The surface that this nanobody covers on a BrnT family toxin from a Terriglobia bacterium is built on β-strands bearing leucine, phenylalanine and tyrosine side chains. Loops and helices border it, adding polar and charged groups.

Target sequence: MNFDWDDANRKHVARHAIGQEEAEDALLIEPSEFELQDHDREDRGLCFGRSRRGRLLTVFYTVRRGKTRVVTAYDMTKEQQLLYFEGQ

Starting nanobody: QVQLQESGGGLVQAGGSLRLSCAASGRLFSVFSMGWFRQAPGKEREFVAAVSAIDGTTYNADSVKGRFTISRDNAKNTVSLQMNSLKPEDTAVYYCAAGFLVYKDEEEYDYWGQGTQVTVSS

Predicted structure:
């Protein structure tokens, strides 16, 4: 998976005390992905996943020209955890 | 996929109040940031208010600040717009929208309701 990071999205996930590596882990380790609508020039997606240390994360991302851009990430709410574990 | 349905519009006197409601279908309601937009005749659709899914932060357009309050109820899959101190300038069709983040640009929202008419008489 080819990630697109810059200062903007790195700072955005840091607002929730989430590192770049943790957001990437959530898309790679045991993802429960929901592909969303094609929005003009990019695909938009939602992923429930976990970091290598077991932190449960919701990640919003886009895919454009083969690159994955994390838009934001945050800790799963209780309801989102239930959805994640139902899909495992 | 989310389907949105607005309700609560109608005719009200200037200075009055209305509460709009937006019912959402789908299991993923809690992941969406929700917004209200409005369109008056002959005008472009404009941002009114939004509430973030991430931290619950609310945002209001300057023209409605202090008068309108957006709120959400994830248990009922609804978002509401309490509109107080209504003015004739608030007359418009009001639309509920859902997106991943809070946006002021209508083009960024992926799901839209059909709209509900609010008419404020002097």
């Amino acid at each position: 998976m080819n990630f697109d990071w810059d200062d903007a999205n790195r700072k955005h996930v840091a607002r929730h005390a989430i590192g770049q590596e943790e957001a990437e882990d959530a898309l790679l380790i045991e993802p429960s992905e929901f592909e969303l609508q094609d929005h003009d020039r990019e695909d938009r997606g939602l992923c429930f996943g976990r970091s290598r240390r077991g932190r449960l994360l919701t990640v919003f991302y886009t895919v454009r020209r083969g690159k994955t851009r994390v838009v934001t990430a945050y800790d799963m709410t209780k309801e989102q955890q239930l959805l994640y574990f139902e899909g495992q | 996929q989310v389907q949105l349905q607005e309700s609560g519009g109608g005719l009200v006197q200037a200075g009055g109040s209305l509460r709009l409601s937006c019912a959402a279908s789908g299991r993923l309601f809690s992941v969406f940031s929700m917004g209200w937009f409005r369109q008056a005749p002959g005008k472009e659709r404009e941002f009114v208010a939004a509430v973030s899914a991430i931290d619950g932060t609310t945002y209001n357009a300057d023209s409605v600040k202090g008068r309108f309050t957006i709120s959400r109820d994830n248990a009922k899959n609804t978002v509401s717009l309490q509109m107080n101190s209504l003015k004739p300038e608030d007359t418009a069709v009001y639309y509920c929208a859902a997106g991943f983040l809070v946006y002021k640009d209508e083009e960024e929202y992926d799901y839209w309701g059909q709209g509900t008419q609010v008419t404020v008489s002097s």

Residues are numbered sequentially along each chain, not by an antibody scheme. The structures and outcomes described here are all computed, and none has been measured in a laboratory. Each mutant is compared with the parent, meaning the best design so far.

Ser30→Val, in CDR1, improves the modelled interface. The serine only grazes target Glu79 and Gln80, whereas valine rests against Glu79 and makes a backbone hydrogen bond to Gln80. Its branched side chain probably seats the loop more snugly against this helix. The mutant becomes the parent.

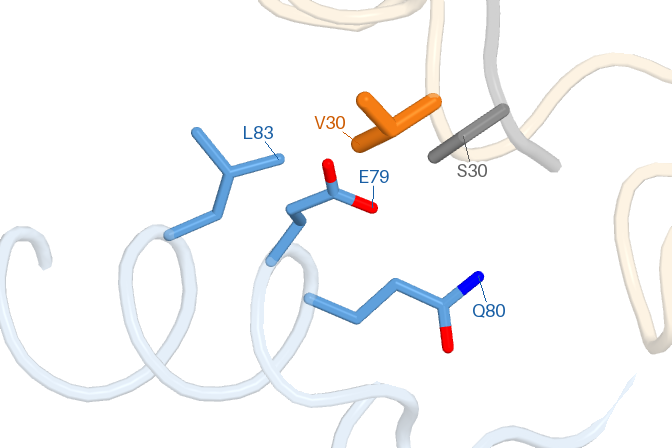
Ser30→Val beside target Glu79, Gln80 and Leu83, with the old side chain gray, the new one orange and target residues blue. Throughout, dashed lines are the polar contacts of just the one model drawn; the description keeps to bonds found in a majority of the models.

Tyr111→Phe, in CDR3, is predicted to be tolerated, without benefit. The tyrosine brushes target Leu36 and Gln37, and the phenylalanine settles on Leu36. Losses elsewhere, including a hydrogen bond from binder Asp110 to target His39, may cancel that gain. Tyrosine stays.

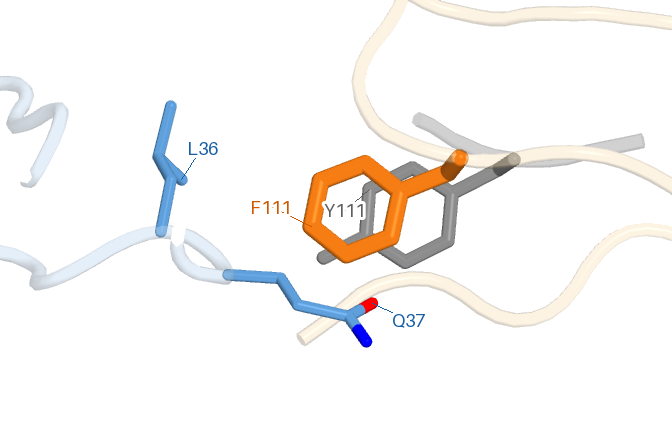
Tyr111→Phe with target Leu36 and Gln37.

A mutant combining Arg27→Gly in CDR1 with Leu101→Ile in CDR3 is predicted to bind worse. Glycine gives up the arginine's salt bridge to target Glu86, while isoleucine keeps the leucine's contact with target Phe60. The missing ion pair is a plausible cause, but the two changes cannot be separated. Neither is kept.

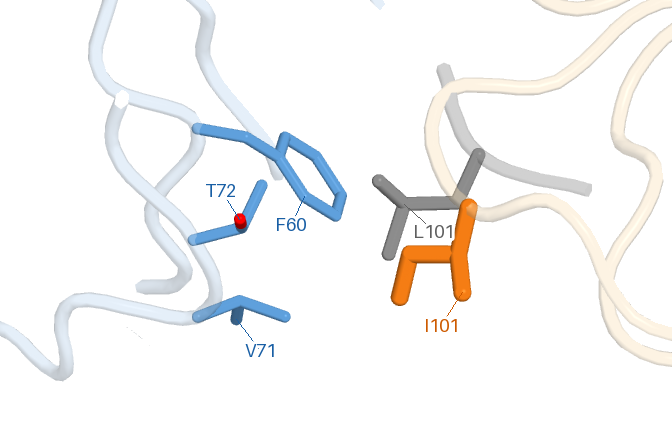
Leu101→Ile with target Phe60, Val71 and Thr72.

With Val31→Ala, in CDR1, the modelled interface neither improves nor deteriorates. Alanine still lies on target Leu46 and Phe48 but no longer reaches Gln80. Binder Leu28 gains contact with Leu46, while CDR3 loses a salt bridge to target Arg44. One methyl group seems sufficient here, though the parent stands.

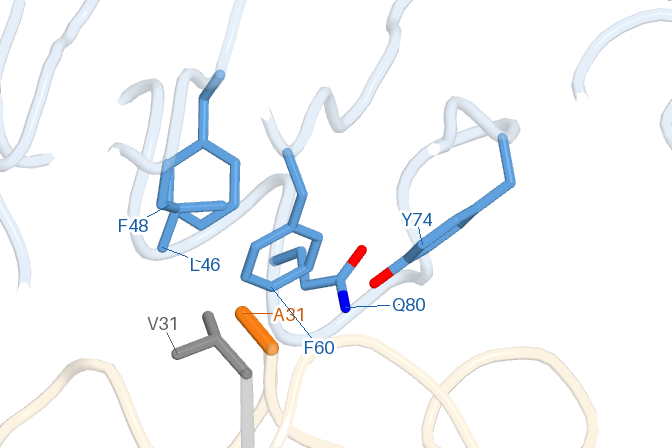
Val31→Ala among target Leu46, Phe48, Phe60, Tyr74 and Gln80.

Glu107→Asp, in CDR3, leaves predicted binding about the same. A glancing contact with target His39 becomes a backbone hydrogen bond, and the charge is preserved. Side-chain length appears to matter little at this peripheral position, and glutamate remains.

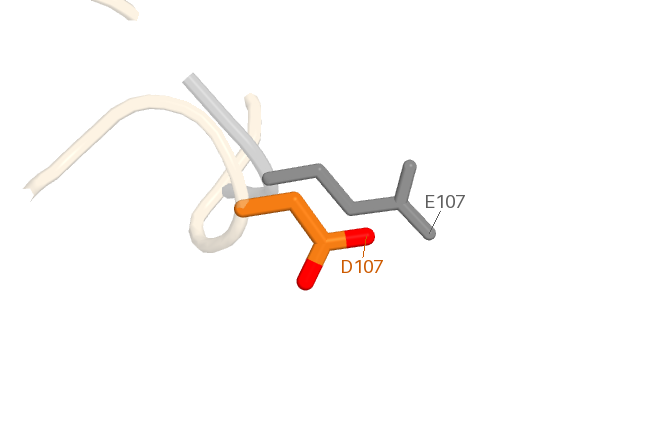
Glu107→Asp, with no target residue near enough to be drawn.

Pairing Val31→Ala with Phe100→Pro in CDR3 gives what is expected to be a stronger binder. Phenylalanine spans target Leu36, Leu46 and Phe60, but proline touches only Phe60, and the nanobody shifts. Ala31 gains a backbone hydrogen bond to target Tyr74, and binder Leu28, Phe32 and Tyr111 move onto target Leu46, Phe60 and Leu36, respectively. Since alanine alone is neutral, the benefit likely comes from proline or the combination, perhaps because removing a bulky ring lets its neighbors approach. Both changes enter the parent.

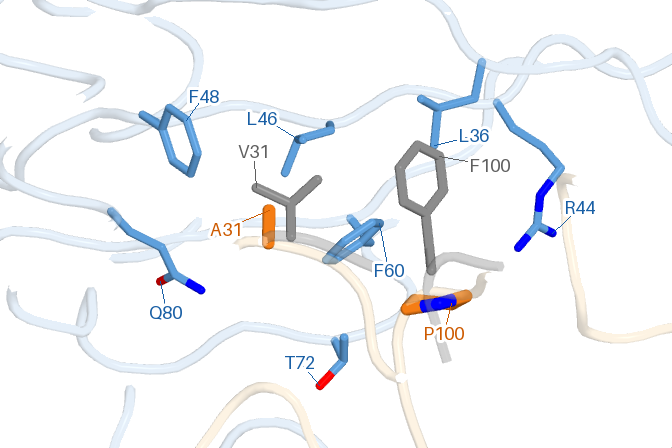
Val31→Ala and Phe100→Pro with target Leu36, Arg44, Leu46, Phe48, Phe60, Thr72 and Gln80.

Ala53→Gly, in CDR2, is predicted to be damaging. Both residues merely skim target Thr77 and Gln80, so the contacts offer no explanation. Glycine may make the loop too flexible. Alanine is retained.

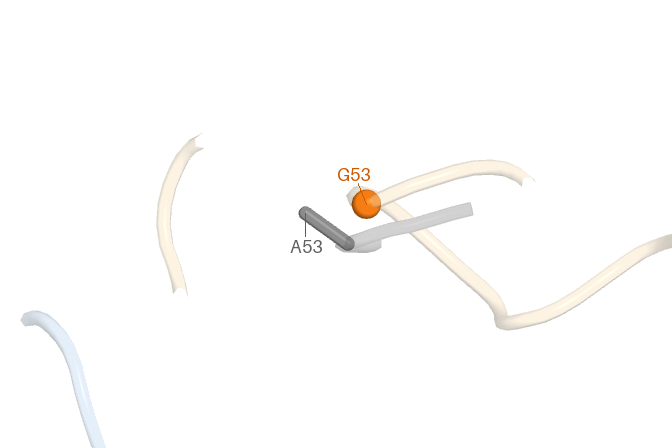
Ala53→Gly, with no target residue within drawing range.

The modelled interface deteriorates sharply with Leu28→Asp in CDR1. Leucine lies against target Phe34 and Leu46, whereas the mutant cannot be placed on the target with confidence, leaving its contacts uncertain. A carboxylate would be costly to strip of water against such nonpolar partners. The change is dropped.

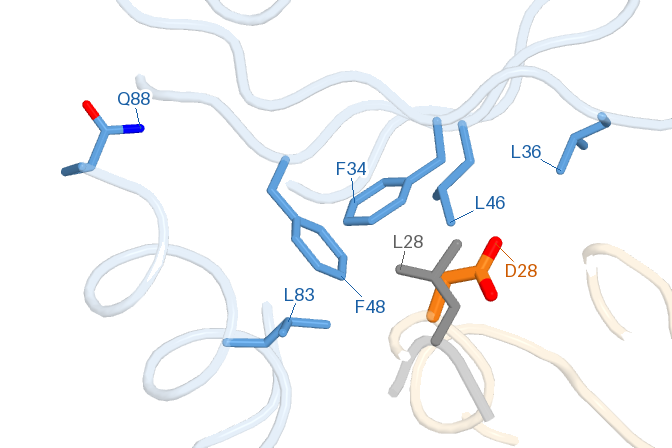
Leu28→Asp with nearby target residues, including Phe34, Leu46 and Leu83.

The CDR3 mutant Asp110→Tyr is predicted to bind far better. Aspartate forms a salt bridge with target Arg44. Tyrosine gives this up but lies against both Arg44 and Leu36, and neighboring binder Tyr111 gains contact with target Asp38. An aromatic ring can cover a leucine and the flank of an arginine together, which seems worth more here than the ion pair. This mutant is the new parent.

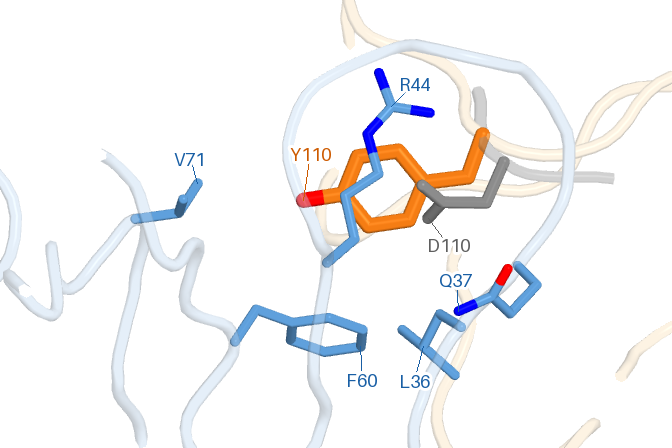
Asp110→Tyr with target Leu36, Gln37, Arg44, Phe60 and Val71.

Phe32→Trp in CDR1, together with Tyr110→Trp, is expected to make a weaker binder. Trp32 keeps target Phe60, and Trp110 lies on target Arg44, Gly45 and Phe60, with a backbone hydrogen bond to Arg44. Both, however, lose Leu36, and binder Tyr111 loses its hydrogen bond to the target's Gln37 backbone. Either larger ring could be disturbing the fit, and neither is adopted.

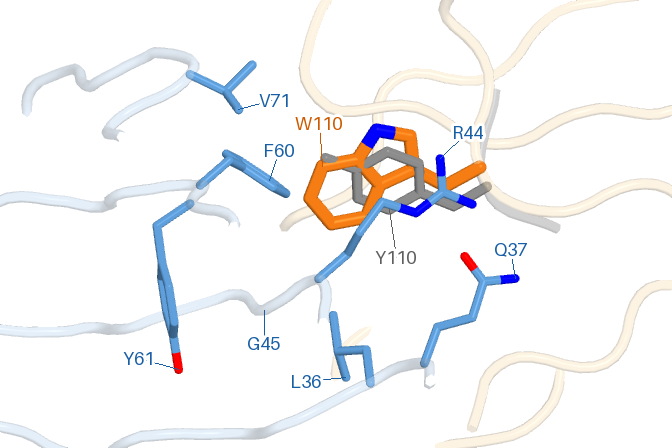
Tyr110→Trp with surrounding target residues, including Leu36, Arg44, Gly45 and Phe60.

Ala31→Val with Ala53→Tyr is predicted to be severely damaging. Valine adds contacts with target Phe60 and Gln80, while tyrosine reaches target Tyr74 and hydrogen-bonds to Thr77 and Gln80. Meanwhile, binder framework residue Asn74 loses its hydrogen bond to target Glu79, and binder Tyr111 leaves Leu36. The combined bulk may lever the nanobody out of position. Both alanines stay.

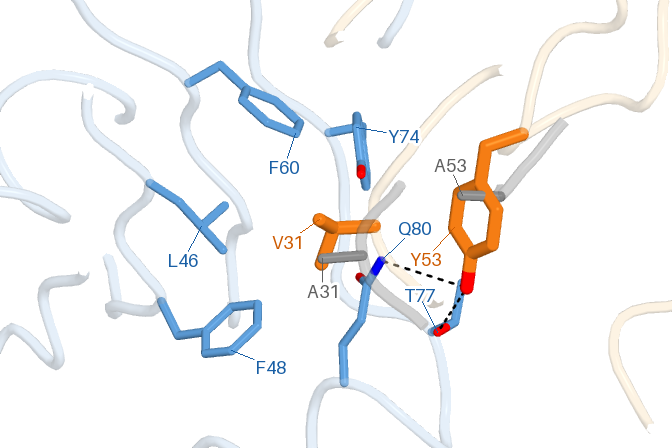
Ala31→Val and Ala53→Tyr with target Leu46, Phe48, Phe60, Tyr74, Thr77 and Gln80.

Leu28→Tyr yields a mutant expected to be a much weaker binder. The ring keeps target Phe34 and Leu46 and adds Leu83, but binder Tyr111 loses its hydrogen bond to target Gln37 and its contact with Asp38. Taken with the aspartate result, this suggests a site that needs both nonpolar character and modest size. Leucine remains.

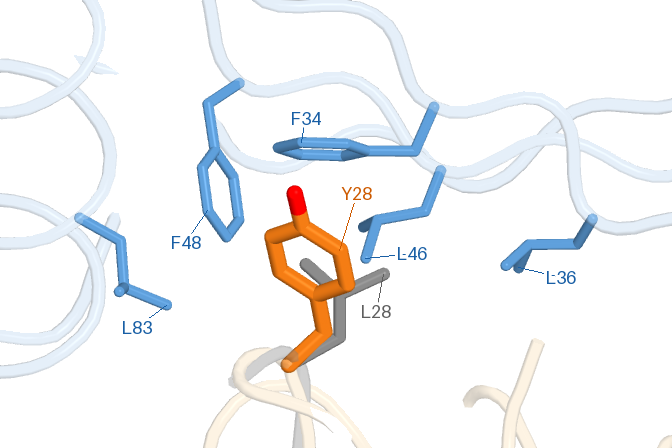
Leu28→Tyr with target Phe34, Leu36, Leu46, Phe48 and Leu83.

When Leu28→Trp accompanies Tyr111→Lys, the modelled interface deteriorates greatly. Tryptophan spreads beyond the leucine's partners to target Ser32, Phe48 and Leu83. Lysine finds no lasting partner, forfeiting the tyrosine's hold on target Leu36, Gln37 and Asp38. Crowding at one position and lost coverage at the other could each contribute. The parent keeps both its residues.

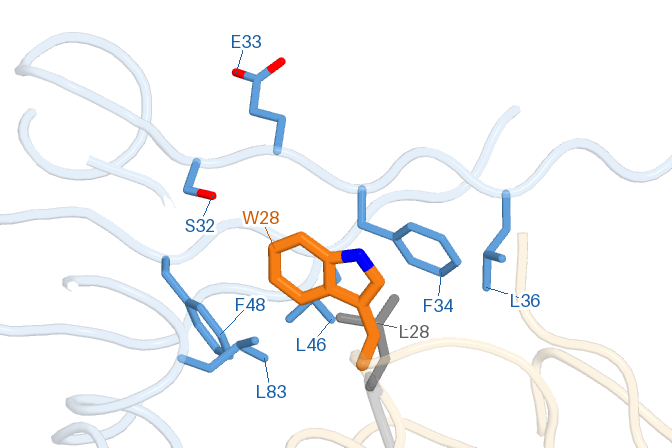
Leu28→Trp amid target residues including Ser32, Phe34, Leu46, Phe48 and Leu83.

Tyr110→Arg is predicted to bind much worse. The new side chain still touches target Arg44 but loses Leu36, and it brings positive charge next to positive charge. Repulsion and the lost nonpolar contact probably act together, so tyrosine is retained.

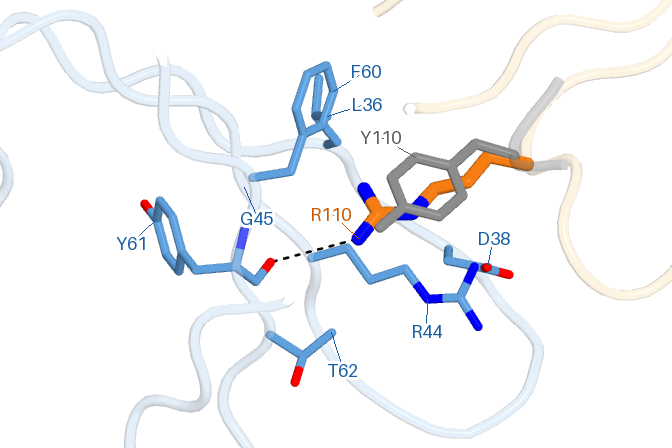
Tyr110→Arg near target residues including Leu36, Asp38, Arg44 and Phe60.

Phe32→Met makes no real difference to predicted binding. Methionine covers target Leu36 and Phe60 as the ring does, although binder Ala31 loses its contact with target Leu46 and its hydrogen bond to Tyr74. A flexible nonpolar chain apparently serves here too, but phenylalanine stays.

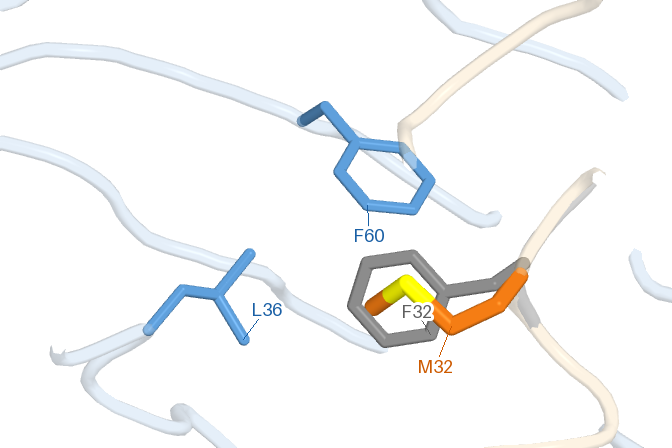
Phe32→Met with target Leu36 and Phe60.

Arg27→Pro combined with Ala53→Glu is predicted to be damaging. In this parent Arg27 only brushes target Phe34 and Leu83, and proline is similarly detached. Glutamate gains packing and a hydrogen bond with target Tyr74, so the contacts do not explain the decline. A constrained CDR1 or a partly buried charge might be responsible. Neither change is carried forward.

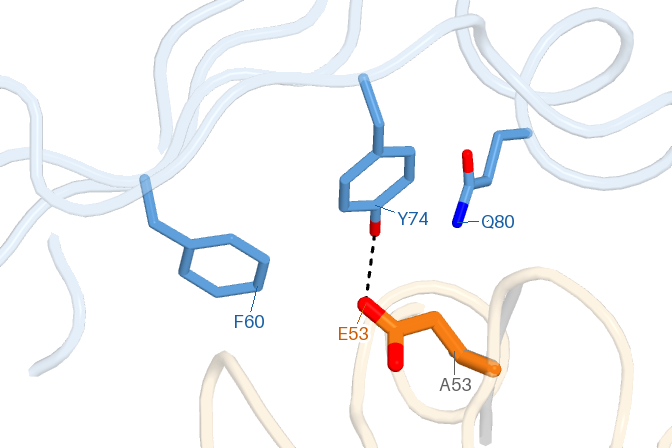
Ala53→Glu with target Phe60, Tyr74 and Gln80.

The best design overall carries Ser30→Val, Val31→Ala, Phe100→Pro and Asp110→Tyr. It is predicted to bind far better than the starting nanobody, and its interface is modelled with confidence.

Final sequence: QVQLQESGGGLVQAGGSLRLSCAASGRLFVAFSMGWFRQAPGKEREFVAAVSAIDGTTYNADSVKGRFTISRDNAKNTVSLQMNSLKPEDTAVYYCAAGPLVYKDEEEYYYWGQGTQVTVSS

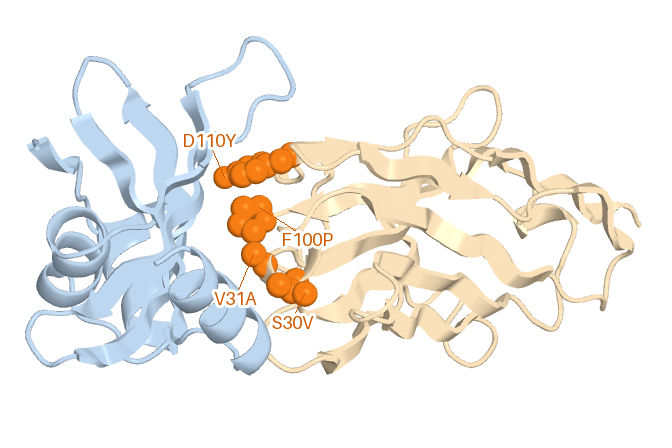
The final complex, with the target pale blue, the binder pale orange and side chains that differ from the start as orange spheres.

The predictions favor nonpolar side chains of well-matched size over the target's strands. Binder position 28 is best served by leucine against target Phe34 and Leu46. Position 32 takes phenylalanine or methionine over target Leu36 and Phe60, and the compact pair Ala31 and Pro100 appears to let these neighbors settle. At the edges, binder Val30 suits the helix bearing Glu79 and Gln80, while Tyr110 and an aromatic residue at 111 cover target Leu36 and the stretch from Gln37 to Arg44.

The predictions argue against a negative charge or a large ring at 28, a positive charge at 110 facing target Arg44, and glycine at 53. Larger residues at 53, tryptophans at 32 and 110, lysine at 111 and replacements of Arg27 also warrant caution, although each appears only alongside another change. On this surface, extra contacts at one position seem to help only when the rest of the interface stays seated.